A single tryptophan, set in a loop between helices, marks one end of the binding site on the target, a DUF5082 domain-containing protein from Bacillaceae. The binder is a three-helix miniprotein of 71 residues.

Target sequence: MPDLIEMEARAARAAKRIEIMKKIESLQKYQVDIEDGMNELHKNKQHLQVAHELYLGQWTGEGGTAYKELAGDLNNLNLQMEFSGLETIDAISEEIRRLLQELNSL

Starting binder: MKSSSKFFKFFSPDSLEAAAEWAKLVKKAAKYVEKLLEILKKFPDKNDDSENLEIISDILKIYYSILKKLL

This is the structural model for those sequences.
């Protein structure tokens, strides 16, 4: 009788352990996708800087002013995306750490 | 309700909010690049070198590629 009760408890812990591990794995995969996206955004920012330099200072009038304003706004968005991406990575890392603590307490 | 991302069901509320905010910013940036392309199309003499227009178009594709992974 103690062996059966212990076997059922082990099965329940094993099921919960698998559930937590699946959560961790999914979060880790998404974190990699965000990190890859952040790397691509960094390369995009460099390419944008090159393209902008070809027009800034040489393009006057309303068209050049509109381009310059949009390029400035996009630069601000790039900074916000970098910050928000790091915040997302940190939030995911914290959740993974919490799930690892739960896993270790089983 | 079906999420377009298979990963969101495992997120805490804080992680989900952060990821949604990041995706929103990427969408907004893509719209600004679309506006840049519209401006450049209005001034064809600034686009004699098709490489610049192609570079900016490729940049837009990167934003959409990121969104596809996240959503």
């Amino acid at each position: 009788m103690p062996d059966l009760i212990e076997m059922e408890a082990r099965a329940a812990r094993a099921a919960k352990r698998i559930e937590i591990m699946k959560k961790i794995e999914s979060l880790q995969k998404y974190q990699v996708d965000i990190e890859d996206g952040m790397n691509e955004l960094h390369k995009n920012k460099q390419h944008l800087q090159v393209a902008h330099e070809l027009y800034l200072g040489q393009w006057t009038g309303e068209g050049g002013t509109a381009y310059k304003e949009l390029a400035g706004d996009l630069n601000n968005l790039n900074l916000q995306m970098e910050f928000s991406g790091l915040e997302t990575i940190d939030a995911i890392s914290e959740e993974i750490r919490r799930l690892l603590q739960e896993l270790n307490s089983l | 309700m079906k999420s377009s991302s298979k990963f969101f069901k495992f997120f805490s509320p804080d992680s989900l909010e952060a990821a949604a905010e990041w995706a929103k910013l990427v969408k907004k940036a893509a719209k600004y690049v679309e506006k840049l392309l519209e401006i450049l199309k209005k001034f064809p003499d600034k686009n004699d070198d098709s490489e610049n227009l192609e570079i900016i178009s490729d940049i837009l594709k990167i934003y959409y590629s990121i969104l596809k992974k996240l959503l």

All structures and binding outcomes described here are computational predictions, not experimental measurements. Each step mutates the best design so far, called the reference. Mutated residues always belong to the binder, and the partners they touch to the target.

## Step 1: Two neighbouring phenylalanines

In F10Y/F11L/L25M/N47S, the binder's Phe10 starts against target Lys23 and Ser26, Phe11 against Leu27, Tyr30 and Ile92, and Leu25 against Gln80 and Met81, while Asn47 hydrogen-bonds to Tyr55. Against the reference, the variant likely ties on predicted binding and is not kept. Met25 adds target Leu77 and Ser84, and Tyr10 gains Leu27, perhaps offsetting the lost hydrogen bond and the smaller Leu11.

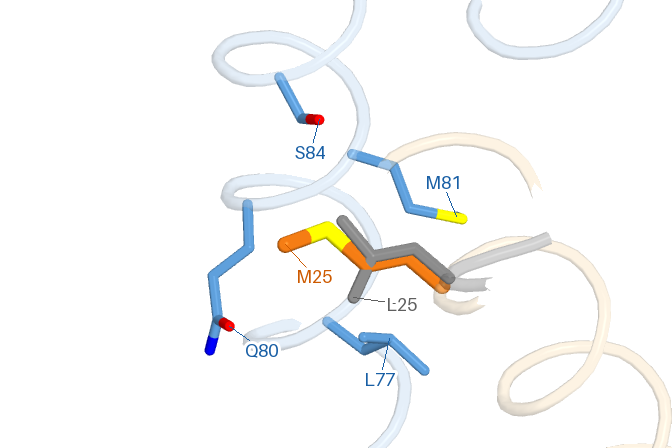
L25M beside target Leu77, Gln80, Met81 and Ser84, with the old side chain gray, the new one orange and the target's residues blue. Throughout, dashed lines are the polar contacts of just the one model drawn; only those that persist from model to model count as bonds in the text.

## Step 2: Along the second helix

S12M/A18S/E21L/V33H replaces residues that touch target Glu95, Thr88, Ser84 (faintly) and Leu74, respectively. Predicted engagement of the target wanes sharply. No reliable pose emerges, so the cause is uncertain, though a larger, polar histidine may sit poorly against Leu74.

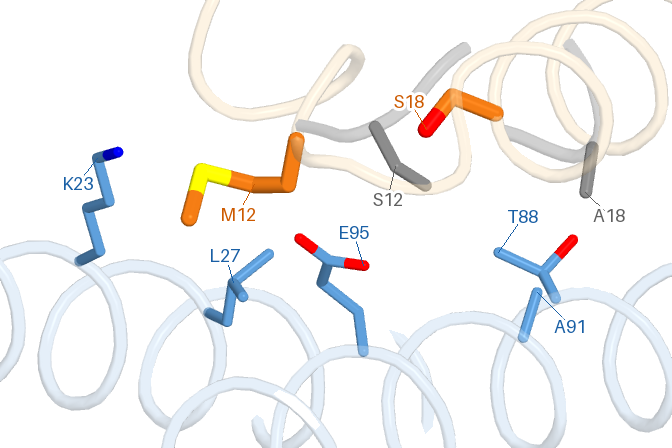
A18S and S12M laid onto the reference pose, near target Thr88, Ala91 and Glu95.

## Step 3: The binder's tail

F10Y/K69E/L70F revisits Phe10 and alters Lys69, which grazes target Asp33 and Asp36, and Leu70, which rests on Tyr30. In essence, this leaves predicted binding as it was, and the reference stands. Tyr10 keeps the same partners. Phe70 adds target Asp33 and Ile34, but Glu69 brings like charge near Asp33, so the effects may cancel.

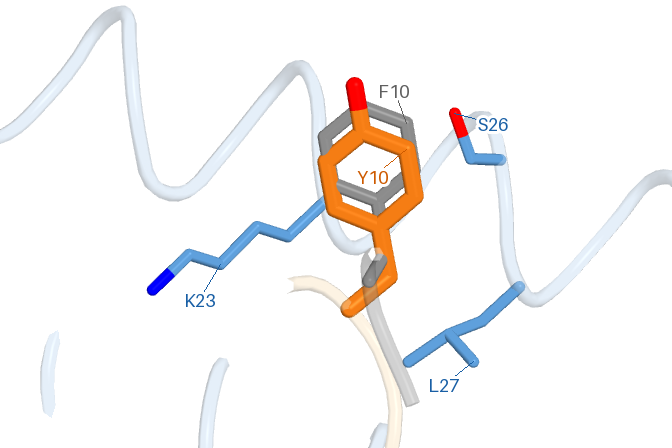
F10Y with target Lys23, Ser26 and Leu27.

## Step 4: Facing the aromatic cluster

S12P/L40V/I66Q changes Ser12, beside target Glu95; Leu40, against Tyr55, Trp59 and Tyr67; and Ile66, against Gly37 and Leu41. The variant is modelled as an equivalent binder and is set aside. Pro12 still meets Glu95, and Gln66 hydrogen-bonds to target Asn44. Val40 retains Trp59 and Tyr67, suggesting that a smaller aliphatic group suffices.

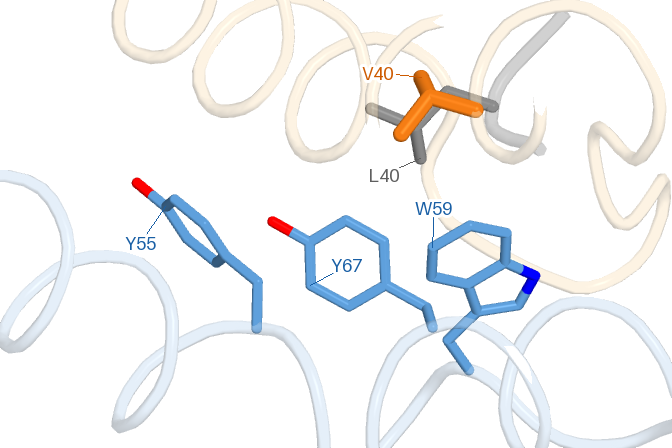
L40V with target Tyr55, Trp59 and Tyr67.

## Step 5: Glycine substitutions

F11L/S15G/L40G/K46G repeats the Phe11 mutation and removes three side chains. Ser15 hydrogen-bonds to the backbone of target Ala91, Leu40 fills the aromatic cluster, and Lys46 lies on Trp59 with a backbone hydrogen bond to Tyr55. The predicted complex is much less stable. Gly40 and Gly46 have no lasting partners, Gly15 only brushes Ala91, and Leu11 keeps just Ile92. Since F11L was tolerated in step 1, the glycines are likelier causes, stripping away contacts and perhaps loosening the helix.

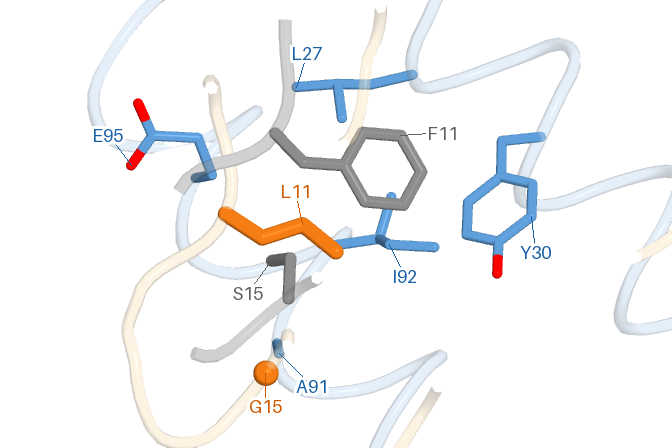
F11L and S15G with target Leu27, Tyr30, Ala91, Ile92 and Glu95.

## Step 6: The middle of the interface

E21D/V26E/Y32L/L70M alters Glu21, at the edge of target Ser84; Val26, on Met81; Tyr32, on Leu70, Asp73 and Leu77; and the binder's own Leu70, on Tyr30. Once these mutations are made, the modelled interaction is severely undermined. Leu32 keeps its partners and adds Leu74, while Met70 shifts to Ile34. The acids are more suspect: Asp21 approaches the like charge of target Glu87, and Glu26 abandons the nonpolar Met81.

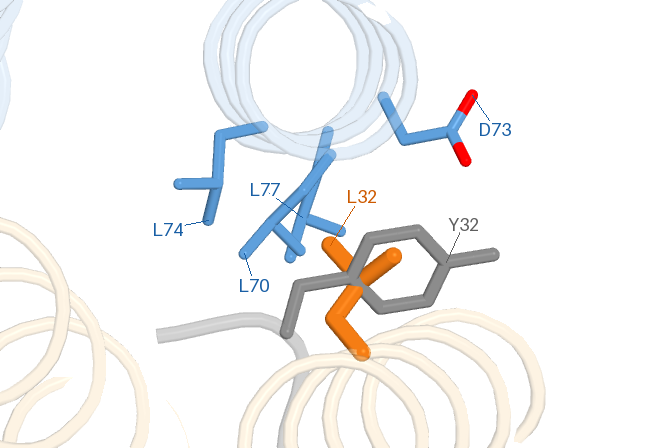
Y32L with target Leu70, Asp73, Leu74 and Leu77.

## Step 7: Around target Tyr55

F11L/L40Y/N52Q/I59S changes Phe11 and Leu40 again, along with Asn52, on target Tyr55, and Ile59, on Asn44, His47 and Leu48. The variant likely loses on predicted binding, and its pose differs. Tyr40 meets target Leu48, Ala51 and Tyr55 and hydrogen-bonds to Tyr67, but Leu11 and Gln52 make only glancing contact and Ser59 none that lasts. The bulky ring and the loss of isoleucine may together unseat the binder.

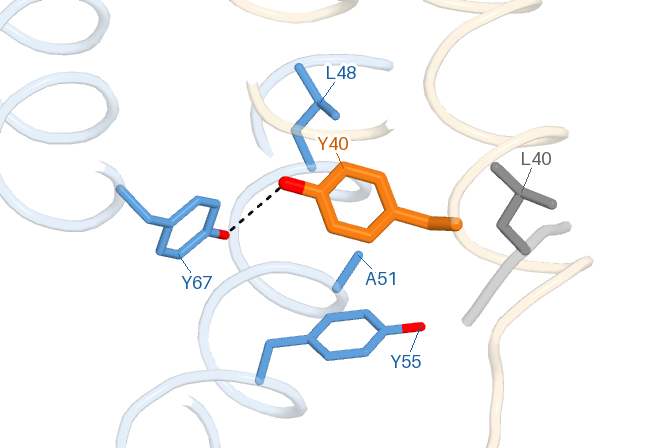
L40Y with target Leu48, Ala51, Tyr55 and Tyr67, the old binder laid onto the new pose.

## Step 8: The binder's tryptophan

W22T/L36M/I56A replaces Trp22, which spans target Ile34, Gly37, Met38, Leu41, Met81, Ser84 and Gly85. Leu36 lies on Tyr67 and Leu70, and Ile56 on Ala51. Predicted engagement intensifies, and the variant becomes the reference.

Thr22 hydrogen-bonds to target Ser84 and Thr88, the flexible Met36 extends to Ala71 and Leu74, and Ala56 has no steady partner. Removing bulk may let the helices seat more closely, with a small hydroxyl side chain matching the target's two hydroxyls. No mutation is tested alone, so the credit is shared.

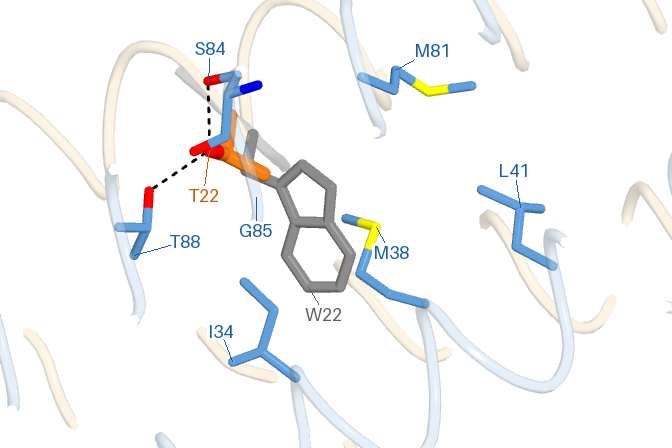
W22T with target Ile34, Met38, Leu41, Met81, Ser84, Gly85 and Thr88.

## Step 9: Small residues at the contact surface

S4V/A19G/A29N/L53Y changes Ser4 and Ala19, both on target Tyr30, Ala29, on Met81, and Leu53, on Trp59. The net effect is to reduce predicted binding. Asn29 hydrogen-bonds to the backbone of target Leu77 and Asn78, but places an amide in largely nonpolar surroundings. Val4, Gly19 and Tyr53 all lose their former partners, which may matter as much.

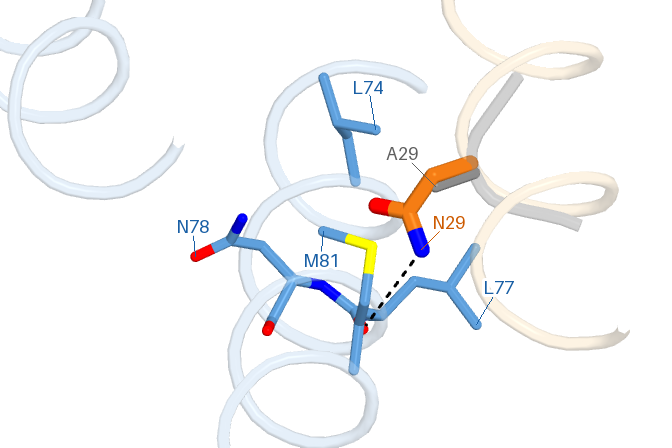
A29N with target Leu74, Leu77, Asn78 and Met81.

## Step 10: Two alanines and a tyrosine

A18V/A29V/Y32D alters Ala18, on target Thr88; Ala29, on Met81; and Tyr32, on Leu70, Asp73 and Leu77. The variant is predicted to be a far weaker binder, and the model cannot place it with confidence. Plausibly, Asp32 repels target Asp73 and suits the leucines poorly, while branched Val29 crowds a tight space.

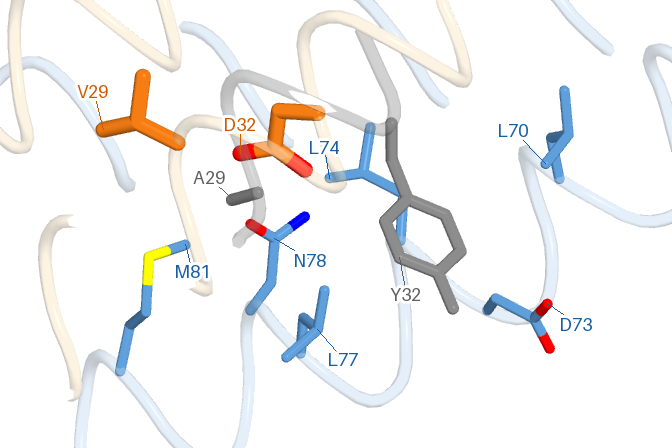
Y32D and A29V laid onto the reference pose, near target Leu70, Asp73, Leu74, Leu77 and Met81.

## Step 11: Charges and an isoleucine

In K2Q/D45K/D48N/I62A, Lys2 starts against target Asp33 and Ile62 against Asn44, while Asp45 skims Gln58 and Asp48 has no regular partner. The modelled complex is about equally stable, and the reference is unchanged. Ala62 only grazes Asn44 and the other three make no persistent contact, so these positions appear peripheral.

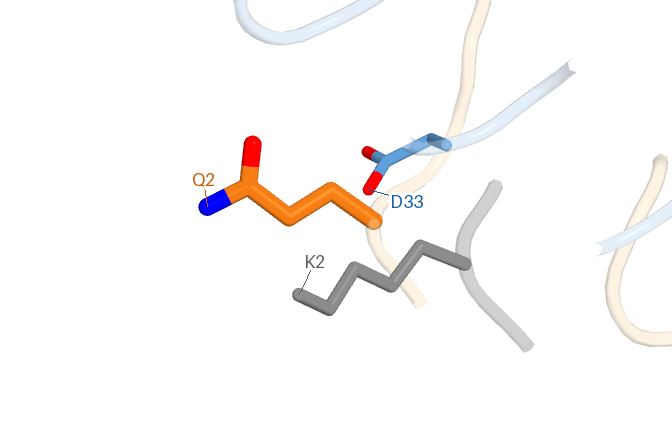
K2Q with target Asp33.

## Step 12: Along the third helix

D45M/Y63L/L70W changes Asp45 again, together with Leu70, now on target Ile34 and Gly37, and Tyr63, which lies among Leu41, Asn44, Lys45, Leu48 and Leu74 and hydrogen-bonds to Asn78. The predicted interaction is greatly undermined. Met45 gains target Tyr55 and Trp59, but Trp70 keeps only Gly37, and Leu63 only Asn44 and Leu74. Leucine lacks the reach and hydroxyl of tyrosine, a probable part of the loss.

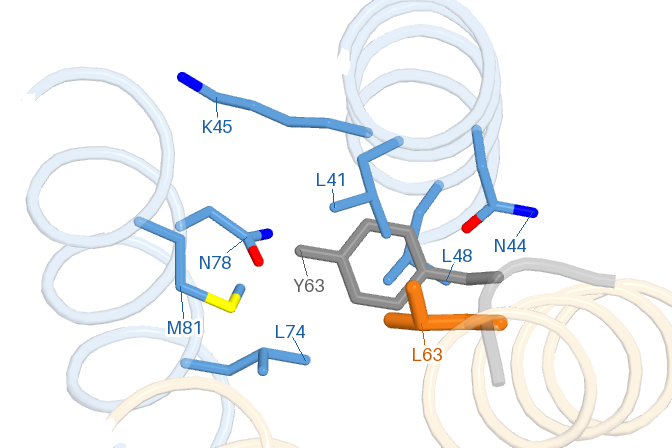
Y63L with target Leu41, Asn44, Lys45, Leu48, Leu74, Asn78 and Met81.

## Step 13: Position 18 and the long loop

A18K/F43Y/K46P/D48P replaces Ala18, on target Thr88, and Phe43, on Gly63, as well as Lys46 and Asp48, neither now in steady contact. The variant likely wins on predicted binding and becomes the reference.

Lys18 keeps the backbone hydrogen bond to Thr88 and lies along target Glu87 and Ala91, bringing positive charge to an acidic patch. Tyr43 hydrogen-bonds to Glu62 and Pro46 rests on Trp59. Pro48 finds no partner, though both prolines may stiffen the loop. The individual contributions cannot be separated.

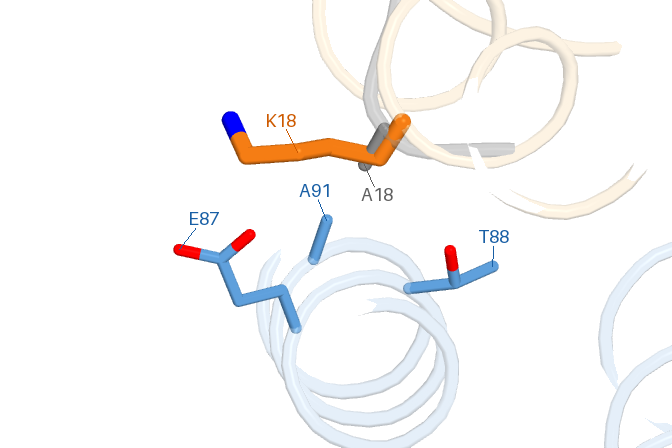
A18K with target Glu87, Thr88 and Ala91.

## Step 14: Two tyrosines and two leucines

Y43M/L53P/L60W/Y63F alters Tyr43 and Tyr63, hydrogen-bonded to target Glu62 and Asn78 respectively, plus Leu53, barely reaching Leu56, and Leu60, on Leu48. Predicted engagement wanes steeply, leaving no trustworthy pose. Both hydroxyls are gone, but proline may also distort the third helix and Trp60 may not fit, so the role of the hydroxyls remains unresolved.

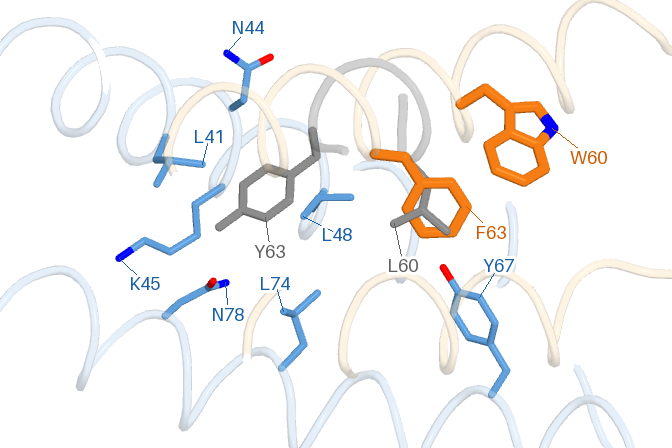
Y63F and L60W laid onto the reference pose, near target Leu41, Asn44, Leu48, Tyr67 and Asn78.

## Step 15: Larger side chains

D14E/L40Y/N52Y/A56I enlarges Asp14, at the fringe of target Ala91; Leu40, on Trp59 and Tyr67; Asn52, hydrogen-bonded to the Tyr55 backbone; and Ala56, now on Leu56. These mutations reduce predicted binding. Tyr52 covers target Ala51, Tyr55 and Tyr67 but loses the hydrogen bond, Tyr40 and Ile56 make only slight contact, and Glu14 nears the like-charged Glu94. As in step 7, extra bulk seems poorly accommodated here.

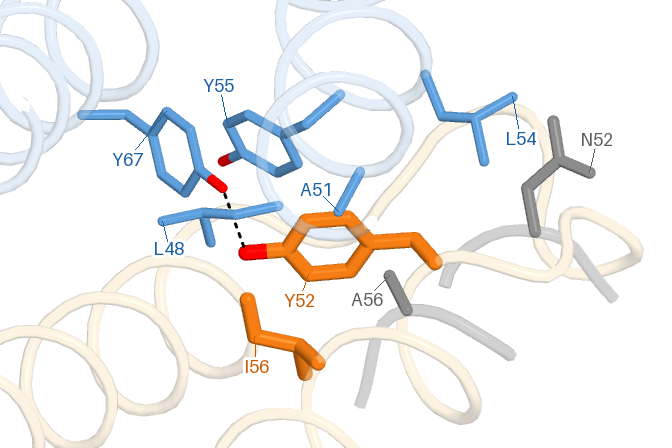
N52Y and A56I with target Leu48, Ala51, Leu54, Tyr55 and Tyr67, the old binder laid onto the new pose.

## Step 16: Nonpolar substitutions

S12V/K18M/L25M changes Ser12, now hydrogen-bonded to target Glu95; Lys18, along Glu87, Thr88 and Ala91; and Leu25, on Gln80 and Met81. The variant is computed to be a much weaker binder. Val12 loses Glu95, Met18 retains only Glu87, and the binder's Phe7 loses target Ser26, Lys29 and Tyr30. Met25 behaves as in step 1, which points toward the other two mutations. Proline was tolerated at position 12, however, so loop shape may matter as much as polarity.

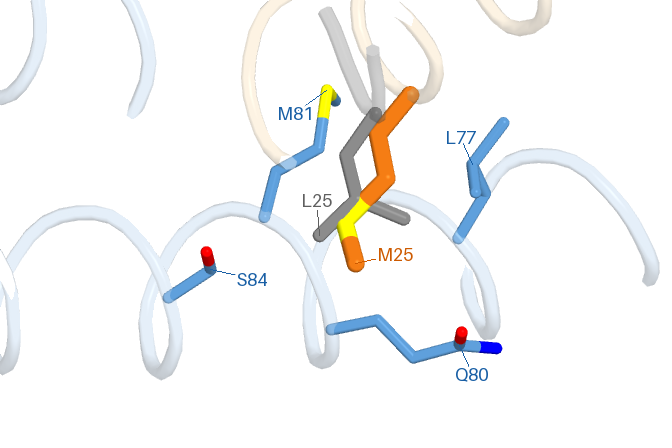
L25M with target Leu77, Gln80, Met81 and Ser84.

## Step 17: Three aromatic residues

F8A/F10N/Y32I replaces Phe8, on target Tyr30; Phe10, on Lys23 and Ser26; and Tyr32, on Leu70, Asp73 and Leu77. The predicted complex is about equally stable, and the variant is not adopted. Ala8 loses contact, Asn10 hydrogen-bonds to target Ser26, and Ile32 keeps all three partners. None of these rings appears essential.

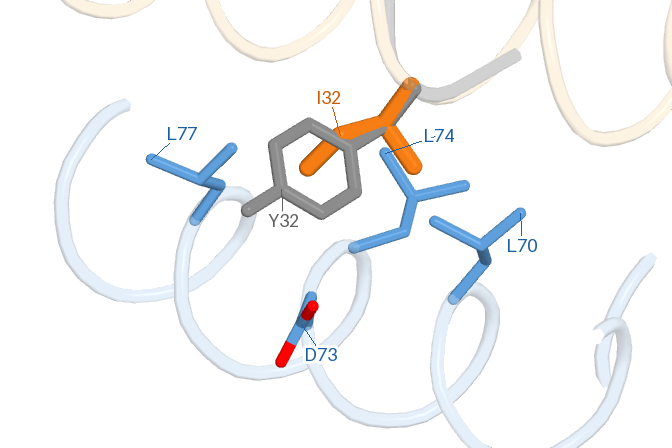
Y32I with target Leu70, Asp73, Leu74 and Leu77.

## The design and its site

The best design comes from step 13 and carries A18K/W22T/L36M/F43Y/K46P/D48P/I56A. It is predicted to bind better than the start, through a confidently modelled interface.

Final binder: MKSSSKFFKFFSPDSLEKAAETAKLVKKAAKYVEKMLEILKKYPDPNPDSENLEIASDILKIYYSILKKLL

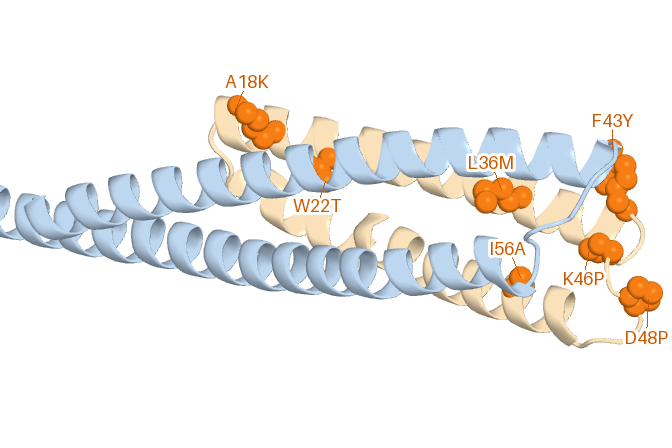
The final complex, with the target pale blue, the binder pale orange and side chains that differ from the start as orange spheres.

The predictions, all drawn from grouped mutations, favor a nonpolar core with polar contacts around it. The binder's Val26, Ala29, Val33 and Met36 cover the target surface running from Tyr67 to Met81, with position 29 best kept small and position 32 tolerating tyrosine or isoleucine. Tyr63 combines broad packing with a hydrogen bond to target Asn78, and Ile59 lies against Leu48. Near target Trp59, the favored arrangement is a modest aliphatic residue at 40, tyrosine at 43, proline at 46 and alanine at 56. At the other end, Thr22 pairs with target Ser84 and Thr88, Lys18 lies beside Glu87, and Ser12 and Ser15 hydrogen-bond to Glu95, while Phe7 and Phe11 cover Tyr30.

The predictions disfavor acids at binder positions 26 and 32, glycine at contact positions, added bulk at 40, 52 and 56, and replacement of Tyr63. A large contact surface is not enough by itself: the best design does without the binder's widely packed Trp22.